# Editing a minibinder against a DUF4166 protein

The starting design was a 74-residue minibinder that lay against a DUF4166 domain-containing protein from Actinomycetes, mainly through its fourth strand and second helix.

Target: MSGHDVWIMRFHLGDRPVTATGTLDVHRGARWPARVLAAALRLPATGTEVPLRVRIERSPTGGELWARDIGGRRLDSTQRRSGDVVTEIVGPVEIRMRLTVRLDHLEFTPIGGTLRIGPVRIPLPRALAPHTSAVATVGPTDRSTFEVDARIWVPSVGLLLAYRGHVHEEEAGDG

Starting design: MKMIITVDGAEFEVIMRRRKDDPNVYSVEIKFPSGRSYEFRLDNPRDIRAFQDAMANGDEERVFLYLAQVLFAQ

This is the structural model for those sequences.
Amino acid sequence: MSGHDVWIMRFHLGDRPVTATGTLDVHRGARWPARVLAAALRLPATGTEVPLRVRIERSPTGGELWARDIGGRRLDSTQRRSGDVVTEIVGPVEIRMRLTVRLDHLEFTPIGGTLRIGPVRIPLPRALAPHTSAVATVGPTDRSTFEVDARIWVPSVGLLLAYRGHVHEEEAGDG
Amino acid sequence: MKMIITVDGAEFEVIMRRRKDDPNVYSVEIKFPSGRSYEFRLDNPRDIRAFQDAMANGDEERVFLYLAQVLFAQ
């Protein structure tokens, strides 16, 4: 296997930041409580061929910083891992998730979380915690391109966001 | 069960073990040279057999296809 065909490995092996760009088809959920929640969380709007730029770098605390720009909307997160649990922090929301890999997809199952409002920390029950199902595969014609497909939902609210598209490492001059 | 995979001249370990708290679930750990590790579960019998077979046969590419989900779909 050629390691230079899988650009994100440079980040995991060498801790150098990587930047990728691509396009996504983005769909917000249709149910009104989900739309309200997505708006409150400032999630990307529904659109086709929405430009994506993502930068991934090592956090000072040893985790990963994912800085995303989706159609002009910033969606930054930090992730850190302890065993098979990923803790992801997006704004005031912290979600602890267990990772399970199935042949064709990755499942993030919430096992706990908190919402921070000023000095107050509010536990999130699993029924209110986001669930994620994701696929990332190497492109059939271009190994430097990943096909991505992800769905994010909250059981009590419904689908918040779904997106699919292609991502490749940013070349010099892509801007 | 343990396997060493080489990518870009760097070696990392893939370790598969059955969980003690649930014998129907396996853990897969990815250890990088830096000492960092990533871990995920396999809980489907087809995936468990496929991963075991790939490791037993030294099939680095097939093992990597599973690892890529963890490394890239975030």

On that strand, binder Arg41 paired its backbone with target Leu99 and Val101. From the helix, binder Phe64, Leu71 and Phe72 covered the target's Val6 to His12 stretch. All structures and outcomes here came from computer prediction, and none was measured.

## Trial 1. Positions 8 and 68

The edits were alanine in place of Asp8, which grazed target His4, and serine in place of Ala68, which had no steady partner. The variant scored above the start and became the current lead. Ala8 only brushed target Leu13 and Ser68 held no lasting contact, leaving the gain unexplained.

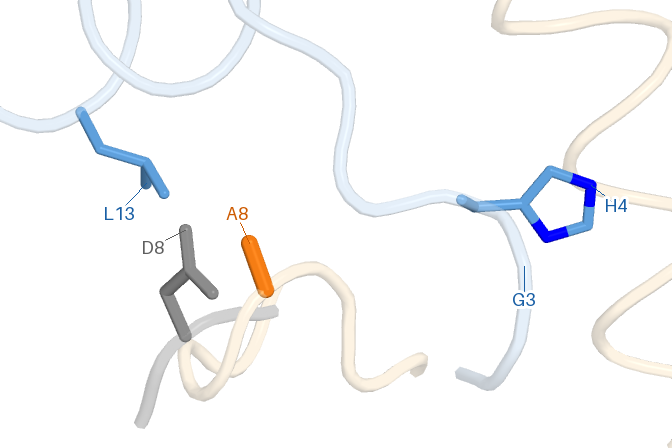
Alanine (orange) in place of Asp8 (gray), with target Gly3, His4 and Leu13 (blue). Only one of the repeated predictions is pictured each time, with dashes for its possible hydrogen bonds; some don't hold up in repeat predictions, and the text doesn't count them.

## Trial 2. Positions 10 and 61

Leucine went in place of Ala10, beside target Leu13, and isoleucine in place of Glu61, against target His4. The modelled interface deteriorated. Leu10 still met Leu13, but Ile61 found no steady partner, so position 61 may prefer a polar side chain.

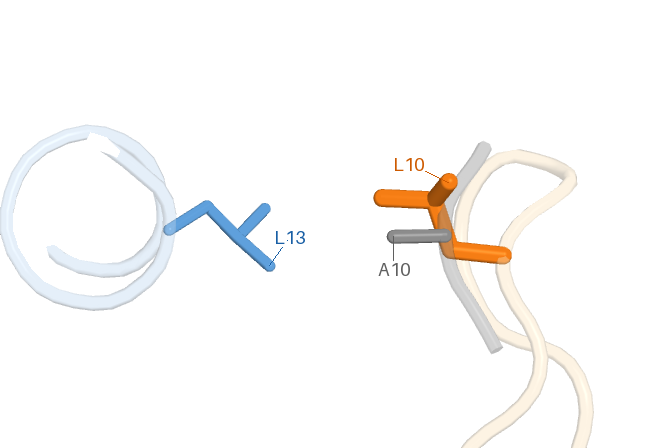
Leucine in place of Ala10, with target Leu13.

## Trial 3. Positions 44 and 74

This trial put glutamate in place of Asn44, which skimmed target Leu103, and histidine in place of terminal Gln74, which touched target Trp66. It scored about level with the current lead, which stayed. Glu44 reached target Arg102 and His74 hydrogen-bonded to target Gln79 and Arg81, without evident benefit.

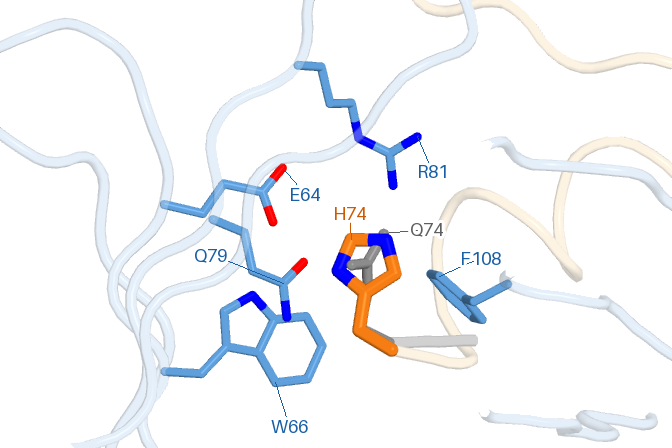
Histidine in place of Gln74, with target Trp66, Gln79, Arg81 and Phe108.

## Trial 4. Positions 10, 41 and 66

Tyrosine went in place of Ala10, asparagine in place of Arg41 and phenylalanine in place of Tyr66. Ala10 had touched target Leu13, Tyr66 target Val101, and Arg41 had formed a salt bridge with target Asp84. The variant scored far below the current lead. Asn41 hydrogen-bonded to Asp84 but lost the charge pairing and the backbone bond to target Leu99, plausibly loosening the strand.

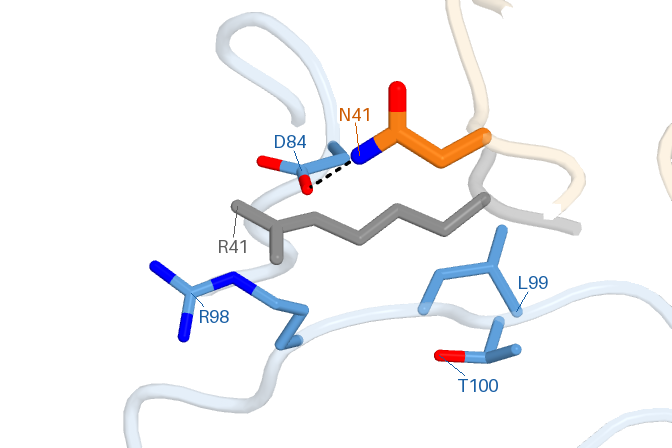
Asparagine in place of Arg41, with target Asp84, Arg98, Leu99 and Thr100.

## Trial 5. Positions 36 and 71

The edits were tryptophan in place of Arg36, salt-bridged to target Asp15, and valine in place of Leu71, seated on target Met9 and His12. The result was far inferior by the score. Trp36 touched more of the target but gave up the salt bridge, and Val71 lost a backbone hydrogen bond to His12. Either loss may have mattered, as may valine's poorer fit in helices.

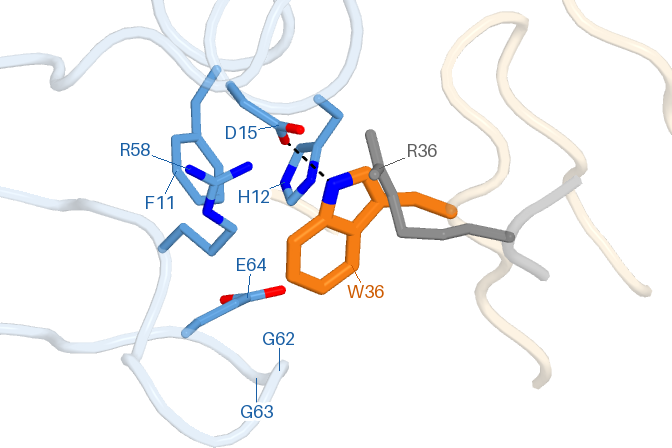
Tryptophan in place of Arg36, with target Phe11, His12, Asp15 and Arg58.

## Trial 6. Positions 40 and 71

Methionine went in place of both Phe40, which covered target Leu99 and Val101, and Leu71, on target Met9 and His12. The modelled interface deteriorated sharply. Both methionines kept those neighbours, though the backbone bond to His12 disappeared. Flexible chains probably filled these sites less snugly.

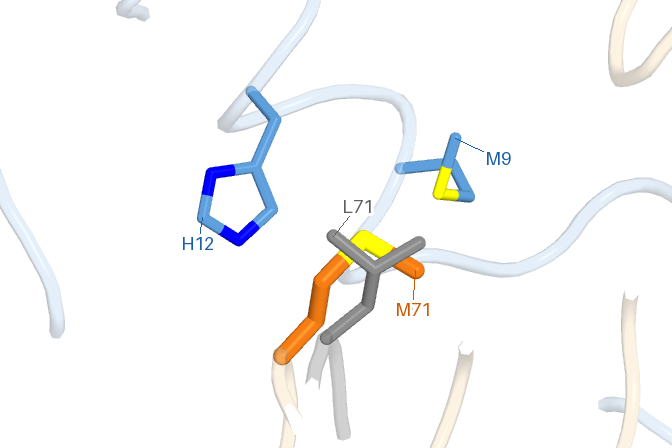
Methionine in place of Leu71, with target Met9 and His12.

## Trial 7. Positions 38 and 41

Lysine went in place of both Tyr38, hydrogen-bonded to target His12 and Glu64, and Arg41, the partner of target Asp84. The variant scored far below the current lead. The binder could not be placed reliably, so no contacts explained this. Repulsion between Lys38 and nearby target Arg81 was one possibility.

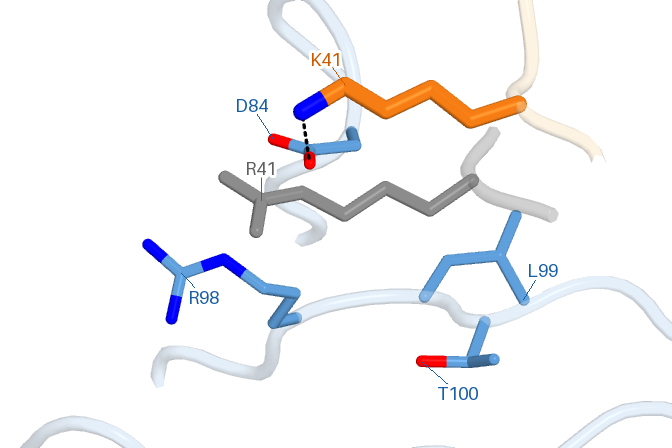
Lysine in place of Arg41, with target Asp84, Arg98, Leu99 and Thr100.

## Trial 8. Positions 7, 43 and 70

This trial combined leucine in place of Val7, on target Met9; histidine in place of Asp43, salt-bridged to target Arg102; and threonine in place of Val70, which grazed a mostly nonpolar patch. By the score it was far inferior. Leu7 added target Gly3, Thr70's backbone bonded to target Arg81, and His43 lay against target Thr100. The lost salt bridge was a likely cost.

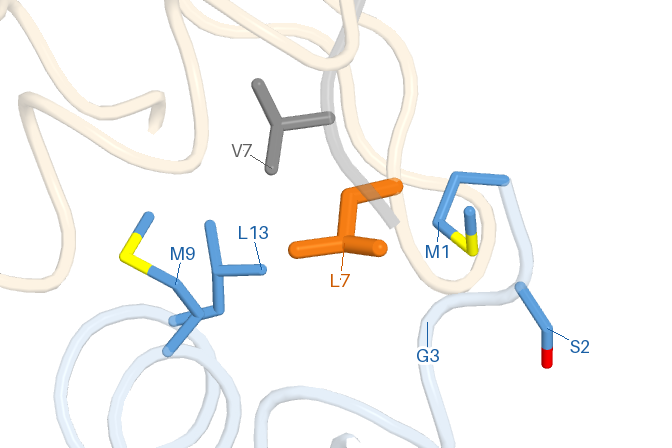
Leucine in place of Val7, with target Gly3, Met9 and Leu13.

## Trial 9. Positions 12, 38 and 66

Valine went in place of Phe12, on target Met9 and Leu13; phenylalanine in place of Tyr38, bonded to target His12 and Glu64; and isoleucine in place of Tyr66, on target Val101. The modelled interface improved, and all three edits joined the current lead. Phe38 still lay against target His12 and Arg81, suggesting the hydroxyl was dispensable. Val12 and Ile66 made little contact, while binder Ala8 and Glu61 gained hydrogen bonds to target His4, perhaps because smaller side chains let the binder resettle.

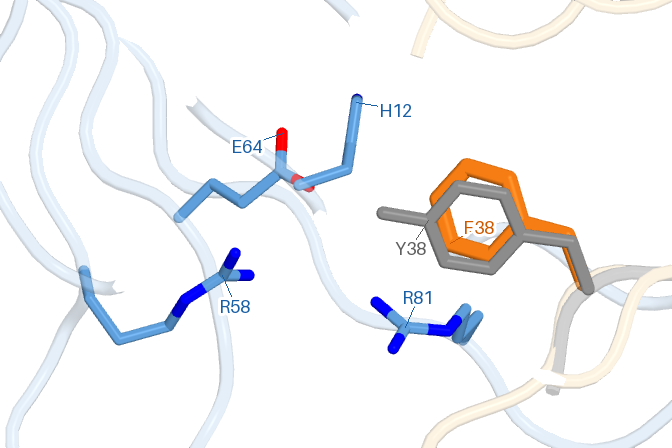
Phenylalanine in place of Tyr38, with target His12, Arg58, Glu64 and Arg81.

## Trial 10. Positions 64 and 68

The second helix received tyrosine in place of Phe64, on target His4, Val6 and Met9, and alanine in place of Ser68, by now against target Phe146. The variant scored below the current lead. Tyr64 hydrogen-bonded to target Asp5 and Val6, but Ala68 made only glancing contacts and binder Ala8 and Glu61 lost their bonds to His4, possibly a poor exchange.

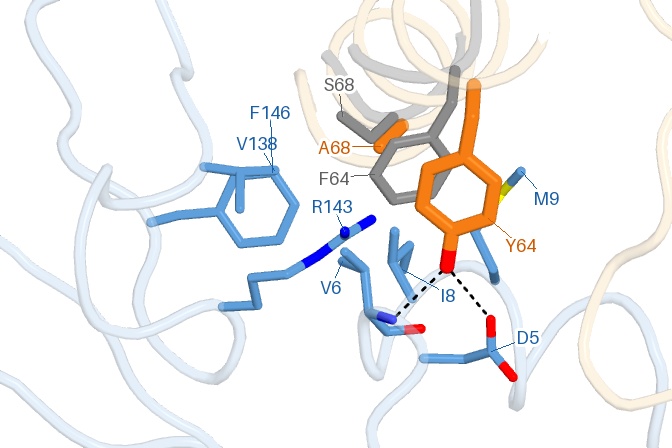
Tyrosine in place of Phe64 and alanine in place of Ser68, with target Asp5, Val6, Met9 and Phe146.

## Trial 11. Positions 43 and 61

Glutamate went in place of Asp43, paired with target Arg102, and arginine in place of Glu61, which bonded to target His4 and paired with target Arg143. The result was inferior by the score. Glu43 rested on target Thr100 and Arg61 merely brushed His4. Both salt bridges were gone, suggesting that reach mattered as well as charge.

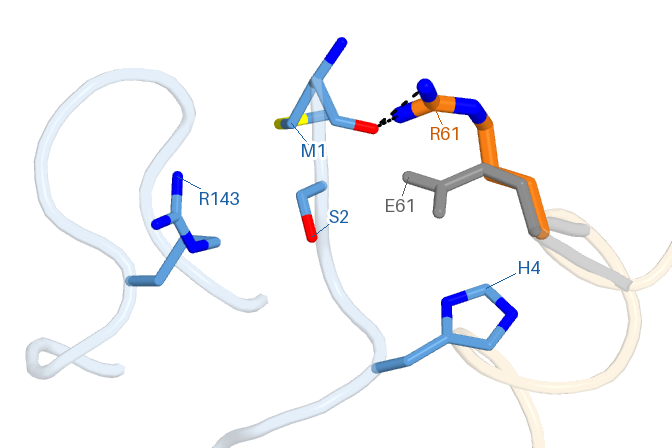
Arginine in place of Glu61, with target His4 and Arg143.

## Trial 12. Positions 43 and 61 again

The same salt-bridging positions received asparagine in place of Asp43 and methionine in place of Glu61. The modelled interface deteriorated greatly. Asn43 hydrogen-bonded to target Arg102, and Met61 touched target His4 and Arg143. Neutral contacts apparently could not replace charge pairing with these arginines.

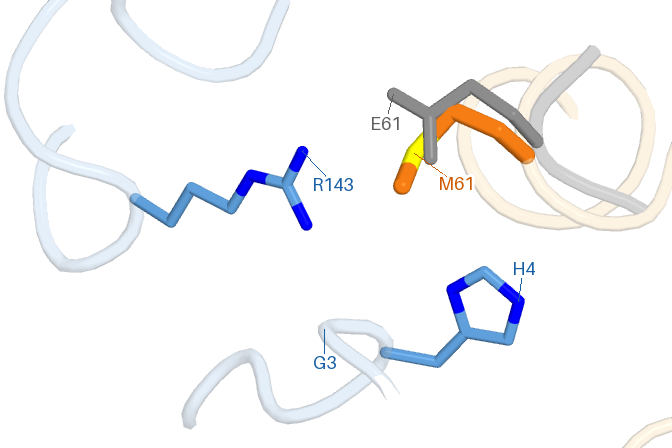
Methionine in place of Glu61, with target Gly3, His4 and Arg143.

## Trial 13. Positions 8 and 69

The edits were aspartate in place of Ala8, against target Asp5, and glutamate in place of Gln69, which bonded to the backbone of target Ala136. The variant scored far below the current lead. Asp8 sat near Asp5, where like charges probably repelled. Glu69, lacking glutamine's hydrogen-bond donor, bonded to the backbone of target Val138 instead, which may also have unsettled the helix.

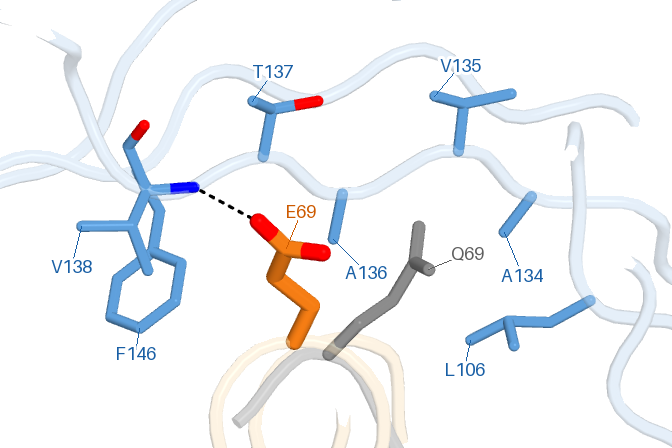
Glutamate in place of Gln69, with target Leu106, Val135, Ala136 and Val138.

## Trial 14. Positions 34 and 44

Two loops received asparagine in place of Ser34, which had no steady partner, and methionine in place of Asn44, which skimmed target Leu103. Superior by the score, this variant became the current lead. Asn34 hydrogen-bonded to the backbone of target His12 and Leu13, and Met44 lay against target Arg102. Glu44 had made that contact without evident gain, so Asn34, perhaps capping the target's helix, seemed the likelier contributor.

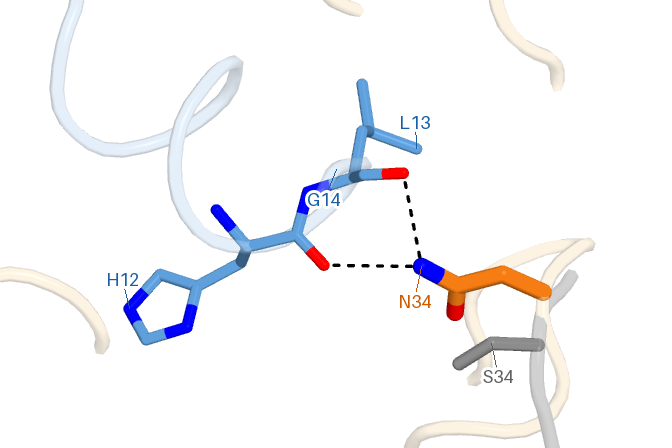
Asparagine in place of Ser34, with target His12, Leu13 and Gly14.

## Trial 15. Positions 5, 41 and 74

Tyrosine went in place of Ile5, which grazed target His4; lysine in place of Arg41, paired with target Asp84; and glutamate in place of Gln74, loosely near target Gln79. The modelled interface deteriorated sharply. Tyr5 found no steady partner, and Glu74's backbone bonded to Gln79. Lys41 kept the strand pairing but lost Asp84 while staying near positive target Arg98, suggesting that arginine's longer, forked side chain mattered.

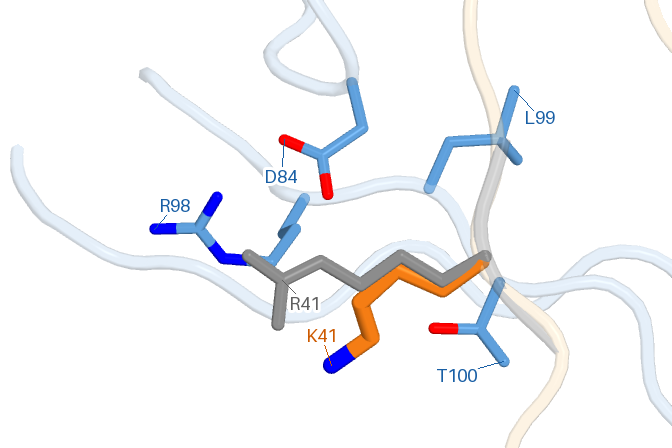
Lysine in place of Arg41, with target Asp84, Arg98, Leu99 and Thr100.

## The final design and what the target wanted

The best design came from trial 14 and scored far above the start, with a confidently predicted interface. It carried Ala8 and Ser68 from trial 1, Val12, Phe38 and Ile66 from trial 9, and Asn34 and Met44.

Final design: MKMIITVAGAEVEVIMRRRKDDPNVYSVEIKFPNGRSFEFRLDMPRDIRAFQDAMANGDEERVFLILSQVLFAQ

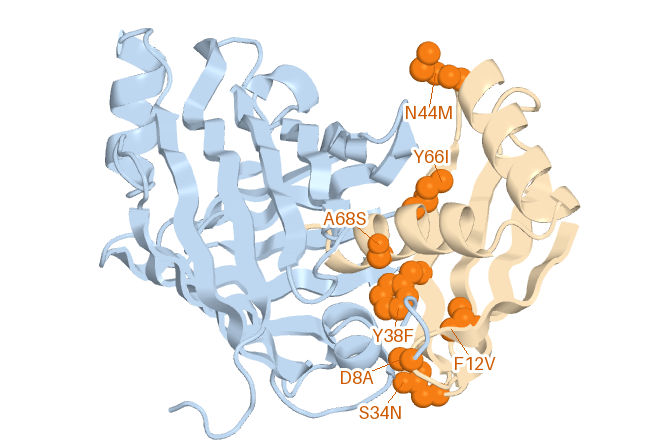
The final complex, with the target pale blue, the binder pale orange and the side chains that differ from the start as orange spheres.

Because edits always came in groups, preferences at single positions remained inferences. The predictions favored a binder strand paired with target Leu99 and Val101, bearing phenylalanines at 38 and 40, and a helix presenting Phe64, Leu71 and Phe72 to the nonpolar surface around target Met9 and Phe146. They favored salt bridges from binder Arg36, Arg41, Asp43 and Glu61 to target Asp15, Asp84, Arg102 and Arg143, respectively, along with amides at binder positions 34 and 69 to meet target backbone, and small, uncharged residues at 8 and 68.

The predictions argued against an acid at binder position 8, valine or methionine at 71, and disturbing the salt bridges, even with lysine in place of Arg41 or glutamate in place of Asp43.